# Designing an antibody against the J domain of C63.13

The target is the J domain of the uncharacterized *Schizosaccharomyces pombe* protein C63.13.

Target sequence: DYYAILNITPKASAEEIKYAYKKAALETHPDRVSPSARARATEQFQLVNEAYYVLSDNSRRAQYDRES

Starting antibody Fv, numbered sequentially along each chain: VH: QVQLVQSGAEVKKPGSSVKVSCKASGYTFSSYDLEWVRQAPGQGLEWMGIILLRDNKTDYNQRFKGRVTITADESTSTAYMELSSLRSEDTAVYYCARAIGPFDDGLGLWGQGTLVTVSS VL: DIVMTQTPLSLSVTPGQPASISCRSSQSLLMFNGTSSLHWYLQKPGQSPQLLIYEVSKRASGVPDRFSGSGSGTDFTLKISRVEAEDVGVYYCMQTAQFPYTFGQGTKLEIK

Folding the sequences together gives this model.
């Protein structure tokens, strides 16, 4: 669930999605964690980027909402 | 009326620290991201770091190697930037700046700048 | 780190003539939502920087419409349709696509 990955609700505005991405990317960026946590952070960062890719575009978001 | 007012110029010795204040007025302090940018004499702009005031989260330019700390006091609507282990290369004007809108990244409001001179 | 390269570094313009400043990024600034996180500032002599254009083409409040921005991805342009004496200063581009945020090295605009 992309909304859960960004810690937002399905009613989030485009502006709220953009800000949620900034926060989530900062929290999961592999350069910001210890070396021992880097592999997990990389996986989470990829999920955050995937969620934002879908939810930040009106067409991709609408498609996702229909199929979910 | 909407403004950022910074603390006054400082002269520091190498190895010491400086803490520059940035007082906001005329708007809801905690609703906007706030950033610090410096400019050495005759040089361009250099980003130092950001505080996401809504979440009390910070990020810093790694080139400062942990010498920069950004904090804020919501009760006084004041942000602070502390730079430790000062060197002559840290001589610069230090600016605080606020995002143009609550969800924007462009820096729409700037403080007047604080000259920090580091000399032996 | 994303490197921002401005050209030219210095520009001398006859009043009333157009000016164009280029900013190129070492990586795409295109956000997944189709916008680019690229902003322009002017620093007039003796002043703090001021925002001119944000998100490539949006003029900040109070900025005259003779200033316009364009571009996408890695290649961006600030245009001034008719340069005025008050436009003198150093122009900077800034990316906010990823931390750390970075500025171009500046373009000094002077009146010929």
């Amino acid at each position: 669930d992309y909304y859960a990955i960004l810690n937002i609700t399905p009613k989030a505005s485009a502006e709220e999605i953009k800000y949620a991405y900034k926060k989530a990317a900062l929290e999961t960026h592999p350069d910001r964690v210890s070396p021992s946590a880097r592999a997990r952070a990389t996986e989470q960062f990829q999920l955050v980027n995937e969620a934002y890719y879908v939810l930040s575009d009106n067409s991709r978001r609408a498609q996702y909402d229909r199929e979910s | 009326q909407v403004q950022l007012v910074q603390s006054g110029a400082e002269v520091k010795k190498p190895g010491s620290s400086v803490k520059v204040s940035c007082k906001a007025s005329g708007y809801t302090f905690s609703s906007y991201d706030l950033e610090w940018v410096r400019q050495a004499p005759g040089q361009g702009l250099e980003w130092m770091g950001i505080i996401l005031l809504r979440d009390n989260k910070t990020d810093y330019n790694q080139r400062f190697k942990g010498r920069v700390t950004i904090t804020a006091d919501e009760s006084t609507s004041t942000a602070y930037m502390e730079l430790s282990s000062l060197r002559s290369e840290d001589t610069a004007v230090y600016y605080c700046a606020r995002a143009i809108g609550p969800f924007d990244d462009g820096l729409g409001l700037w403080g007047q700048g604080t000259l920090v001179t580091v000399s032996s | 780190d994303i490197v921002m390269t401005q050209t030219p570094l210095s520009l001398s313009v006859t009043p009333g003539q157009p000016a164009s400043i280029s900013c190129r990024s070492s990586q795409s600034l295109l956000m997944f939502n189709g916008t680019s996180s690229l902003h322009w500032y002017l620093q007039k002599p003796g002043q703090s920087p001021q925002l001119l254009i944000y998100e490539v083409s949006k003029r900040a409040s109070g900025v005259p419409d003779r200033f316009s921005g364009s571009g996408s991805g890695t290649d961006f342009t600030l245009k001034i349709s008719r340069v005025e004496a008050e436009d003198v200063g150093v122009y900077y581009c800034m990316q906010t696509a990823q931390f750390p945020y970075t500025f171009g090295q500046g373009t000094k605009l002077e009146i010929k």

All structures and binding effects here are predictions from modelled interfaces, not measurements.

## 1. Light F32M

Q: Does light F32 in CDR-L1 need its ring, or will methionine do?

A: Predicted affinity is about unchanged with light F32M. Phenylalanine lies against target N49, Y52 and Y53 and makes a backbone hydrogen bond to target R60. Methionine retains only the N49 and Y53 contacts, which suggests that a flexible hydrophobic chain covers enough of this patch. Light F32 stays.

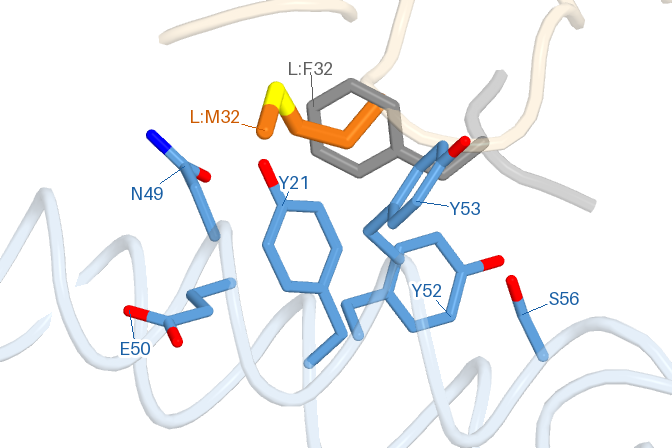
Light F32M near target N49, Y52 and Y53, with the old side chain gray, the new one orange and target residues blue. Throughout, dashed lines are the polar contacts of just the one model drawn; some don't hold up in repeat predictions, and the text doesn't count them.

## 2. Heavy F103H

Q: What happens when histidine replaces heavy F103 in CDR-H3?

A: The variant is predicted to bind more weakly. Phenylalanine rests on target E15, E16 and Y19, whereas histidine yields no reliable binding pose. Its smaller, more polar ring may cover that surface poorly.

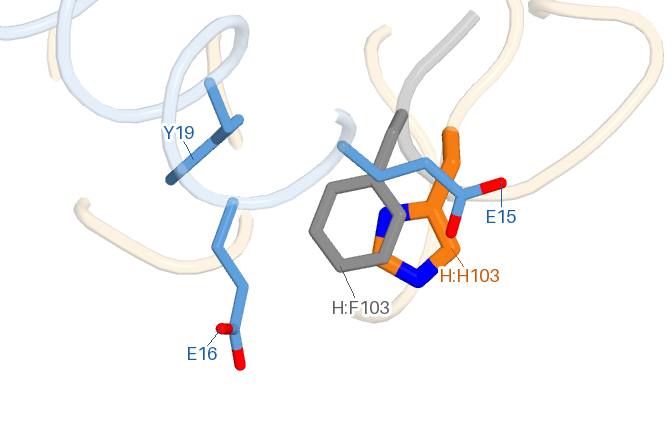
Heavy F103H beside target E15, E16 and Y19.

## 3. Heavy R54L

Q: How does hydrophobic leucine fare in place of heavy R54 in CDR-H2?

A: Predicted affinity decreases. Arginine lies against target Y19, and with leucine the antibody cannot be placed with confidence. Arginine's reach and flat, charged tip may suit the tyrosine ring.

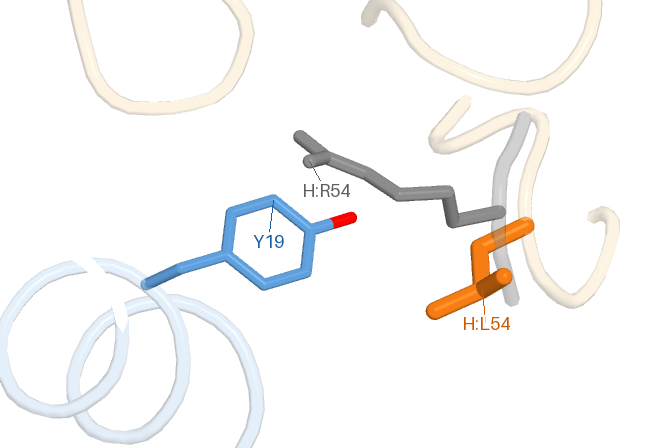
Heavy R54L overlaid on the earlier design's pose, with target Y19.

## 4. Heavy D33F

Q: Is an aromatic ring welcome at heavy D33 in CDR-H1?

A: Heavy D33F is computed to be unfavorable. Aspartate touches target Y19 and forms a salt bridge with target K22. The variant has no dependable pose, plausibly because phenylalanine removes the charge while adding bulk.

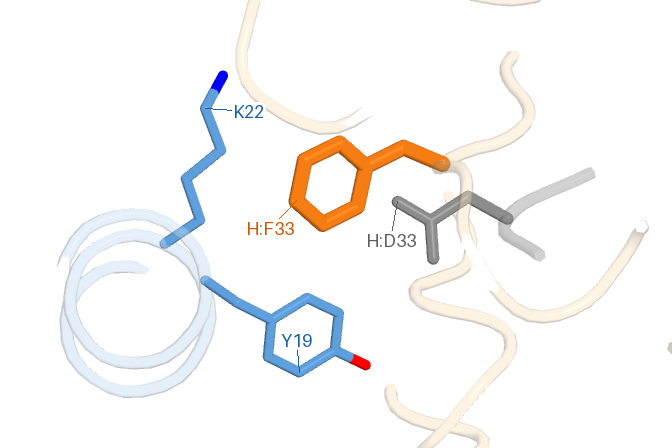
Heavy D33F with target Y19 and K22.

## 5. Heavy D33Y

Q: What about tyrosine, whose ring carries a hydroxyl?

A: Heavy D33Y is also predicted to bind worse than the starting design, and its pose is uncertain. A neutral hydroxyl on a large ring apparently cannot replace a small acid facing target K22.

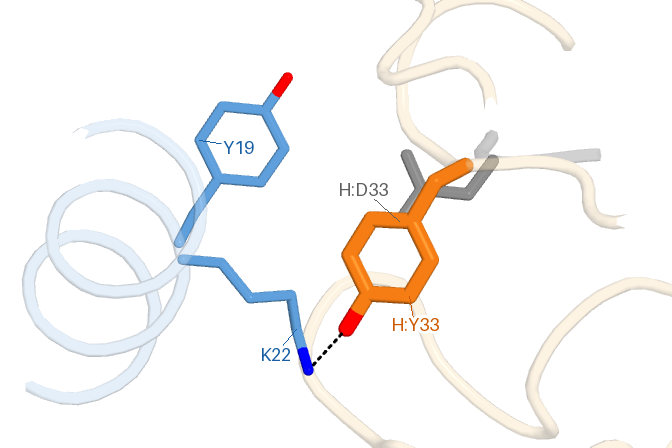
Heavy D33Y with target Y19 and K22.

## 6. Heavy F103Y

Q: What does adding a hydroxyl to heavy F103 do?

A: Predicted affinity increases, making heavy F103Y the best design so far. Both rings contact target E15, E16 and Y19, so the contacts do not explain the gain.

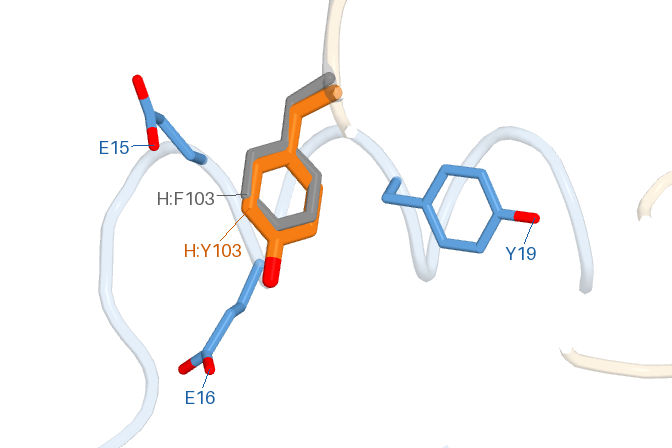
Heavy F103Y beside target E15, E16 and Y19.

## 7. Heavy K57I

Q: What if heavy K57 in CDR-H2 becomes an uncharged isoleucine?

A: The variant is predicted to bind more tightly, and heavy K57I is carried forward. Lysine forms a salt bridge with target E27, while isoleucine nestles against target K23, L26 and E27. Covering leucine and the hydrocarbon stems of its charged neighbors is probably worth more than that ion pair.

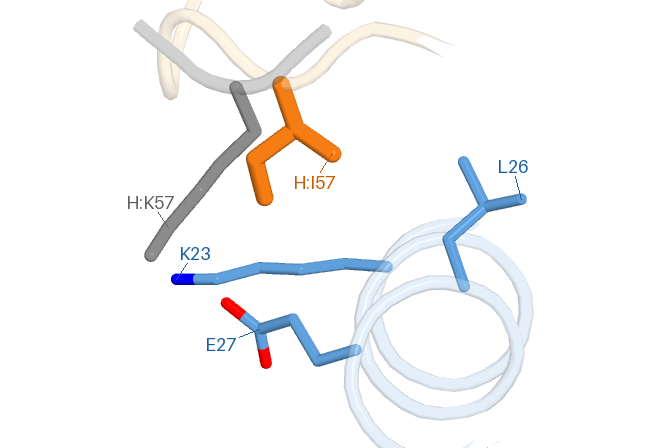
Heavy K57I with target K23, L26 and E27.

## 8. Heavy R54V

Q: Does compact, branched valine suit heavy position 54?

A: Heavy R54V is predicted to bind far worse than the best design so far. Valine only grazes target Y19, on which arginine rests. Together with the leucine result, this suggests that shorter aliphatic chains cannot engage the ring as arginine does.

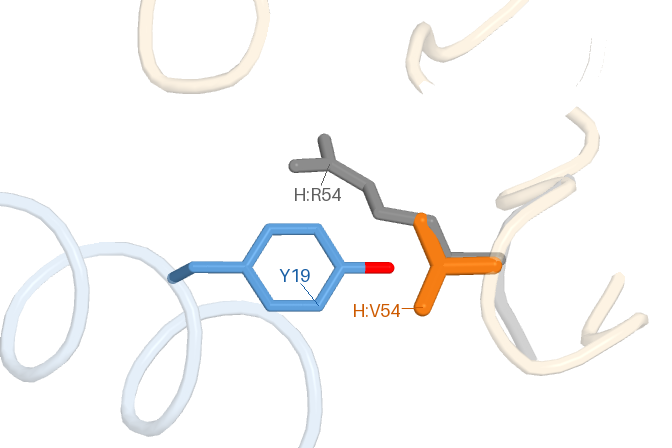
Heavy R54V with target Y19.

## 9. Heavy D59I

Q: Can heavy D59 in CDR-H2 trade its charge for isoleucine?

A: Predicted affinity decreases sharply. Aspartate contacts target L26 and R32, forming a salt bridge with the latter, and no trustworthy pose emerges with isoleucine. The substitution may give up the ion pair without supplying a shape that compensates.

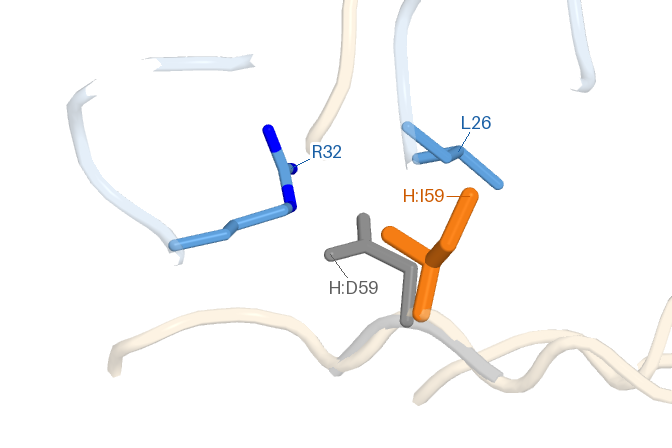
Heavy D59I overlaid on the earlier design's pose, with target L26 and R32.

## 10. Heavy D55T

Q: How does neutral, polar threonine compare with heavy D55 in CDR-H2?

A: The variant is predicted to bind more weakly. Threonine still touches target K23 but loses aspartate's salt bridge to it, along with a hydrogen bond to target Y19. Heavy D33 picks up packing and a hydrogen bond with that tyrosine, apparently too little to make up the loss.

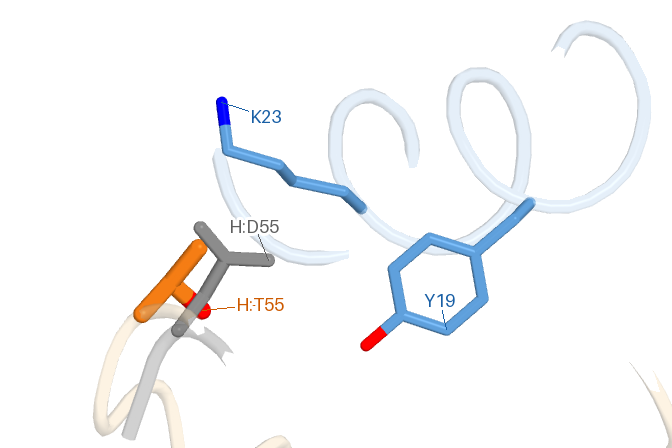
Heavy D55T with target Y19 and K23.

## 11. Heavy D55K

Q: And if the charge at heavy D55 is reversed?

A: By the model, heavy D55K is much less likely to bind, and it has no reliable pose. Lysine would put a positive charge beside target K23, probably turning attraction into repulsion.

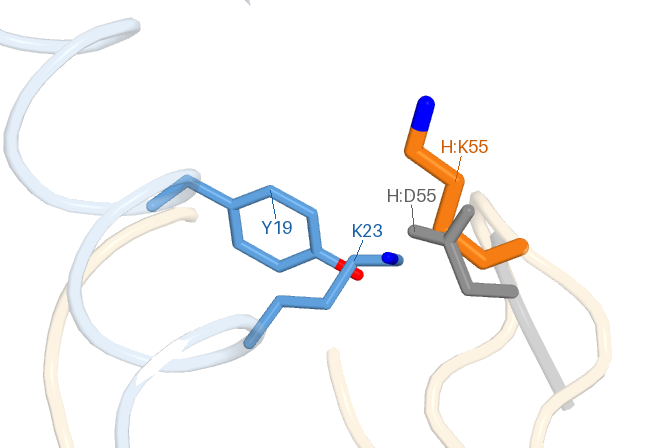
Heavy D55K with target Y19 and K23.

## 12. Heavy T58E

Q: What does an acid do in place of heavy T58 in CDR-H2?

A: Heavy T58E is computed to be favorable and joins the best design so far. Threonine has no consistent target contact, while glutamate brings a backbone hydrogen bond to target R32. The side chain's role is unclear: it may adjust the loop or attract the arginine from a distance.

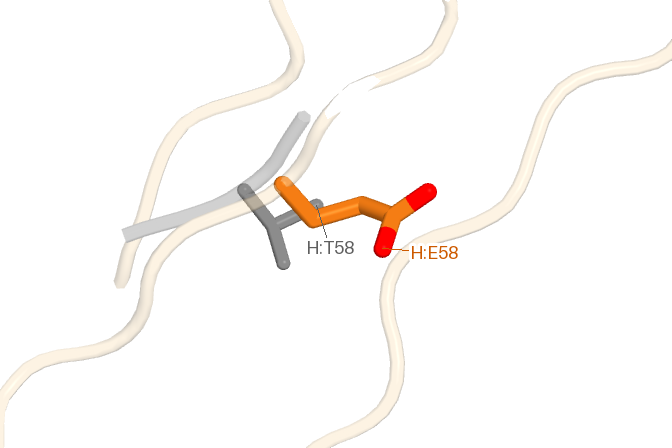
Heavy T58E, with no target residue near enough to be drawn.

## 13. Heavy D59F

Q: With heavy E58 next door, how does phenylalanine fare at heavy position 59?

A: Predicted affinity increases, and heavy D59F is kept. The salt bridge to target R32 disappears, but the ring holds on to target L26 and reaches target H29 and D31. Heavy I57 exchanges its contact with target K23 for one with R32, and light F99 gains a backbone hydrogen bond to target H29.

A broad, flat ring may repay the lost charge where isoleucine cannot. However, isoleucine was tried without heavy E58, so the neighboring acid could also matter.

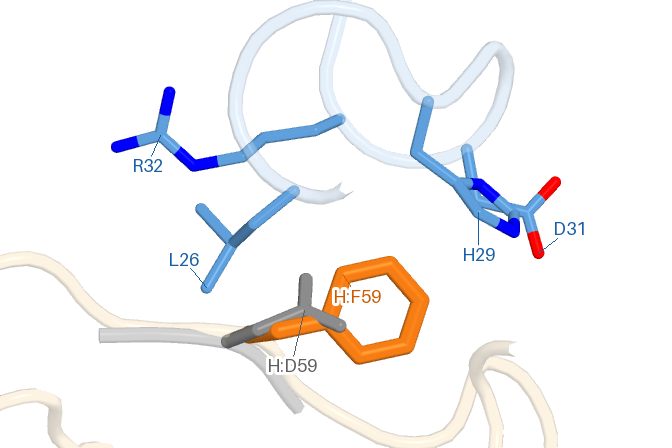
Heavy D59F with target L26, H29, D31 and R32.

## 14. Heavy F59Y

Q: What happens when this new ring gains a hydroxyl?

A: Heavy F59Y is predicted to bind worse. Tyrosine keeps the contacts with target L26, H29 and D31, touches target R32 and hydrogen bonds to target D31, while heavy L52 gains contact with target K22. These additions do not explain the decline, although stripping water from a hydroxyl can cost more than its new bond returns.

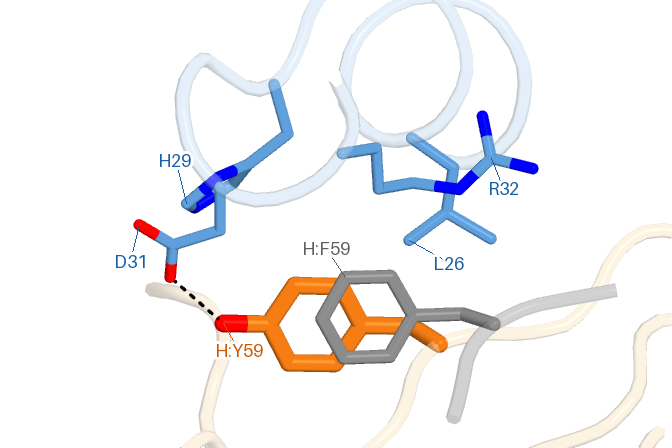
Heavy F59Y with target L26, H29, D31 and R32.

## 15. Heavy Y103F

Q: After the CDR-H2 substitutions, what does returning heavy Y103 to phenylalanine do?

A: Predicted affinity stays about level, and tyrosine is retained. Both residues contact target E15 and Y19 and make a backbone hydrogen bond to target K18, and phenylalanine also touches target E16. The hydroxyl's earlier advantage is not evident here, so it may depend on the surrounding design.

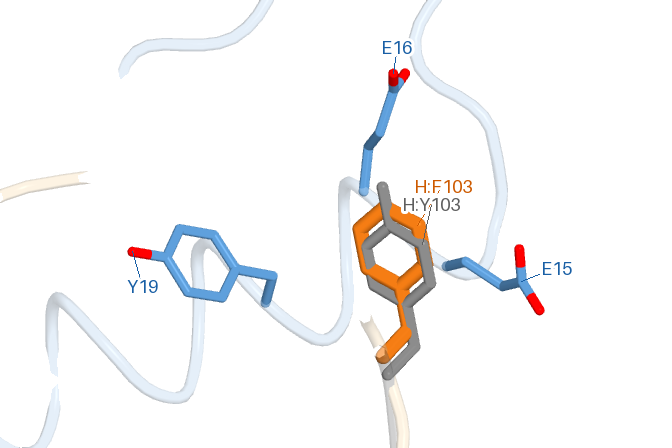
Heavy Y103F beside target E15, E16 and Y19.

## 16. Heavy Y103L

Q: Can leucine stand in for the ring at heavy position 103?

A: The variant is predicted to bind far more weakly. Leucine preserves the contact with target E15 and the backbone bond to target K18, but both it and heavy L52 lose touch with target Y19. Heavy I57 and F59 also part from target R32 and D31, respectively.

New contacts, including a salt bridge from heavy D105 to target K18, do not offset this. A large ring against target Y19 seems to help seat the wider interface.

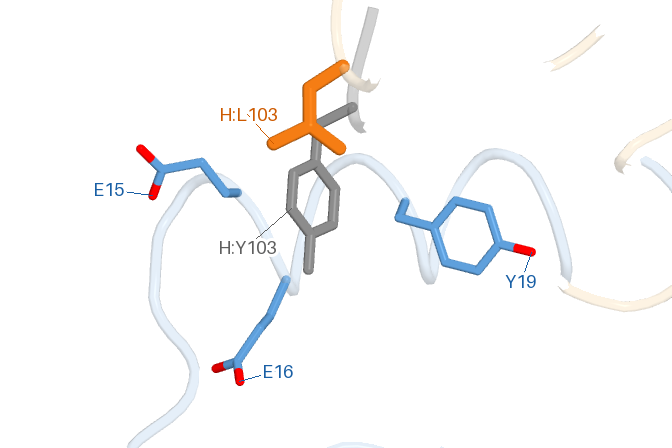
Heavy Y103L beside target E15, E16 and Y19.

## 17. Heavy D55I

Q: How does a hydrophobic side chain fare at heavy position 55?

A: Heavy D55I is computed to be strongly unfavorable and leaves the pose uncertain. Aspartate lies against target Y19 and K23, with a hydrogen bond to the first and a salt bridge to the second. Isoleucine's side chain can form neither, and all the substitutions tried here point to a need for the acid.

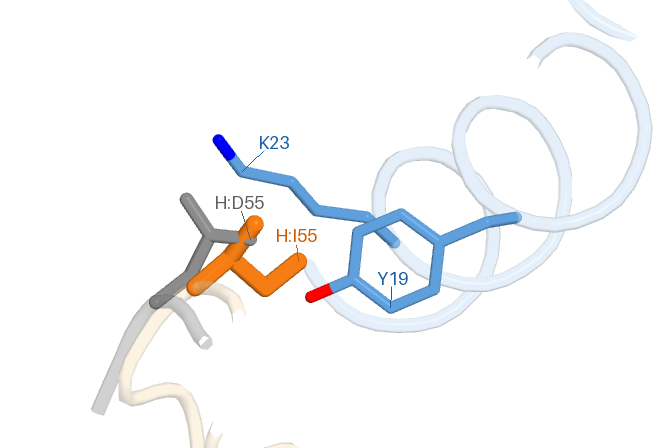
Heavy D55I overlaid on the earlier design's pose, with target Y19 and K23.

## The final design and what the target wants

The overall best design carries heavy K57I + T58E + D59F + F103Y with an unchanged light chain. It is predicted to bind far better than the start, and its interface is modelled with confidence.

Final sequence: VH: QVQLVQSGAEVKKPGSSVKVSCKASGYTFSSYDLEWVRQAPGQGLEWMGIILLRDNIEFYNQRFKGRVTITADESTSTAYMELSSLRSEDTAVYYCARAIGPYDDGLGLWGQGTLVTVSS VL: DIVMTQTPLSLSVTPGQPASISCRSSQSLLMFNGTSSLHWYLQKPGQSPQLLIYEVSKRASGVPDRFSGSGSGTDFTLKISRVEAEDVGVYYCMQTAQFPYTFGQGTKLEIK

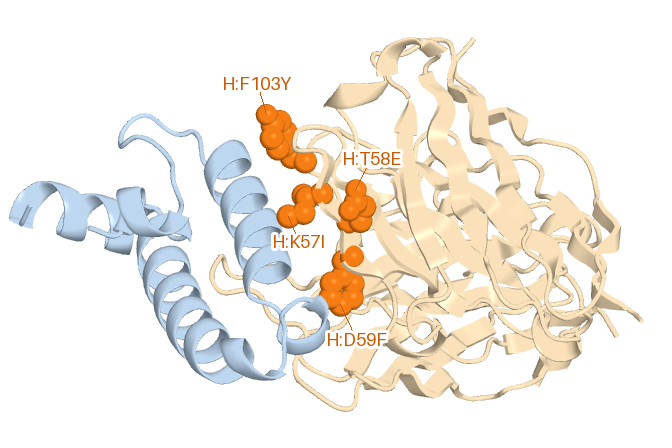
The final complex, with the target pale blue, the antibody pale orange and heavy K57I + T58E + D59F + F103Y as orange spheres.

The predictions favor acids facing the target's helical lysines: heavy D55 for target K23 and heavy D33 for target K22. Heavy D105 and light E55 also pair with target K22 and K18, respectively, though neither was varied. Around target Y19, the preference is for arginine at heavy 54 and tyrosine or phenylalanine at heavy 103.

From target L26 to R32, the model favors hydrophobic packing by heavy I57 and F59 over the original salt bridges, with glutamate between them at heavy 58. The patch at target N49 and Y53 accepts either phenylalanine or methionine at light 32.

On the heavy chain, the predictions argue against aromatic rings at 33, shorter aliphatic chains at 54, loss of the acid at 55, isoleucine or tyrosine at 59, and histidine or leucine at 103.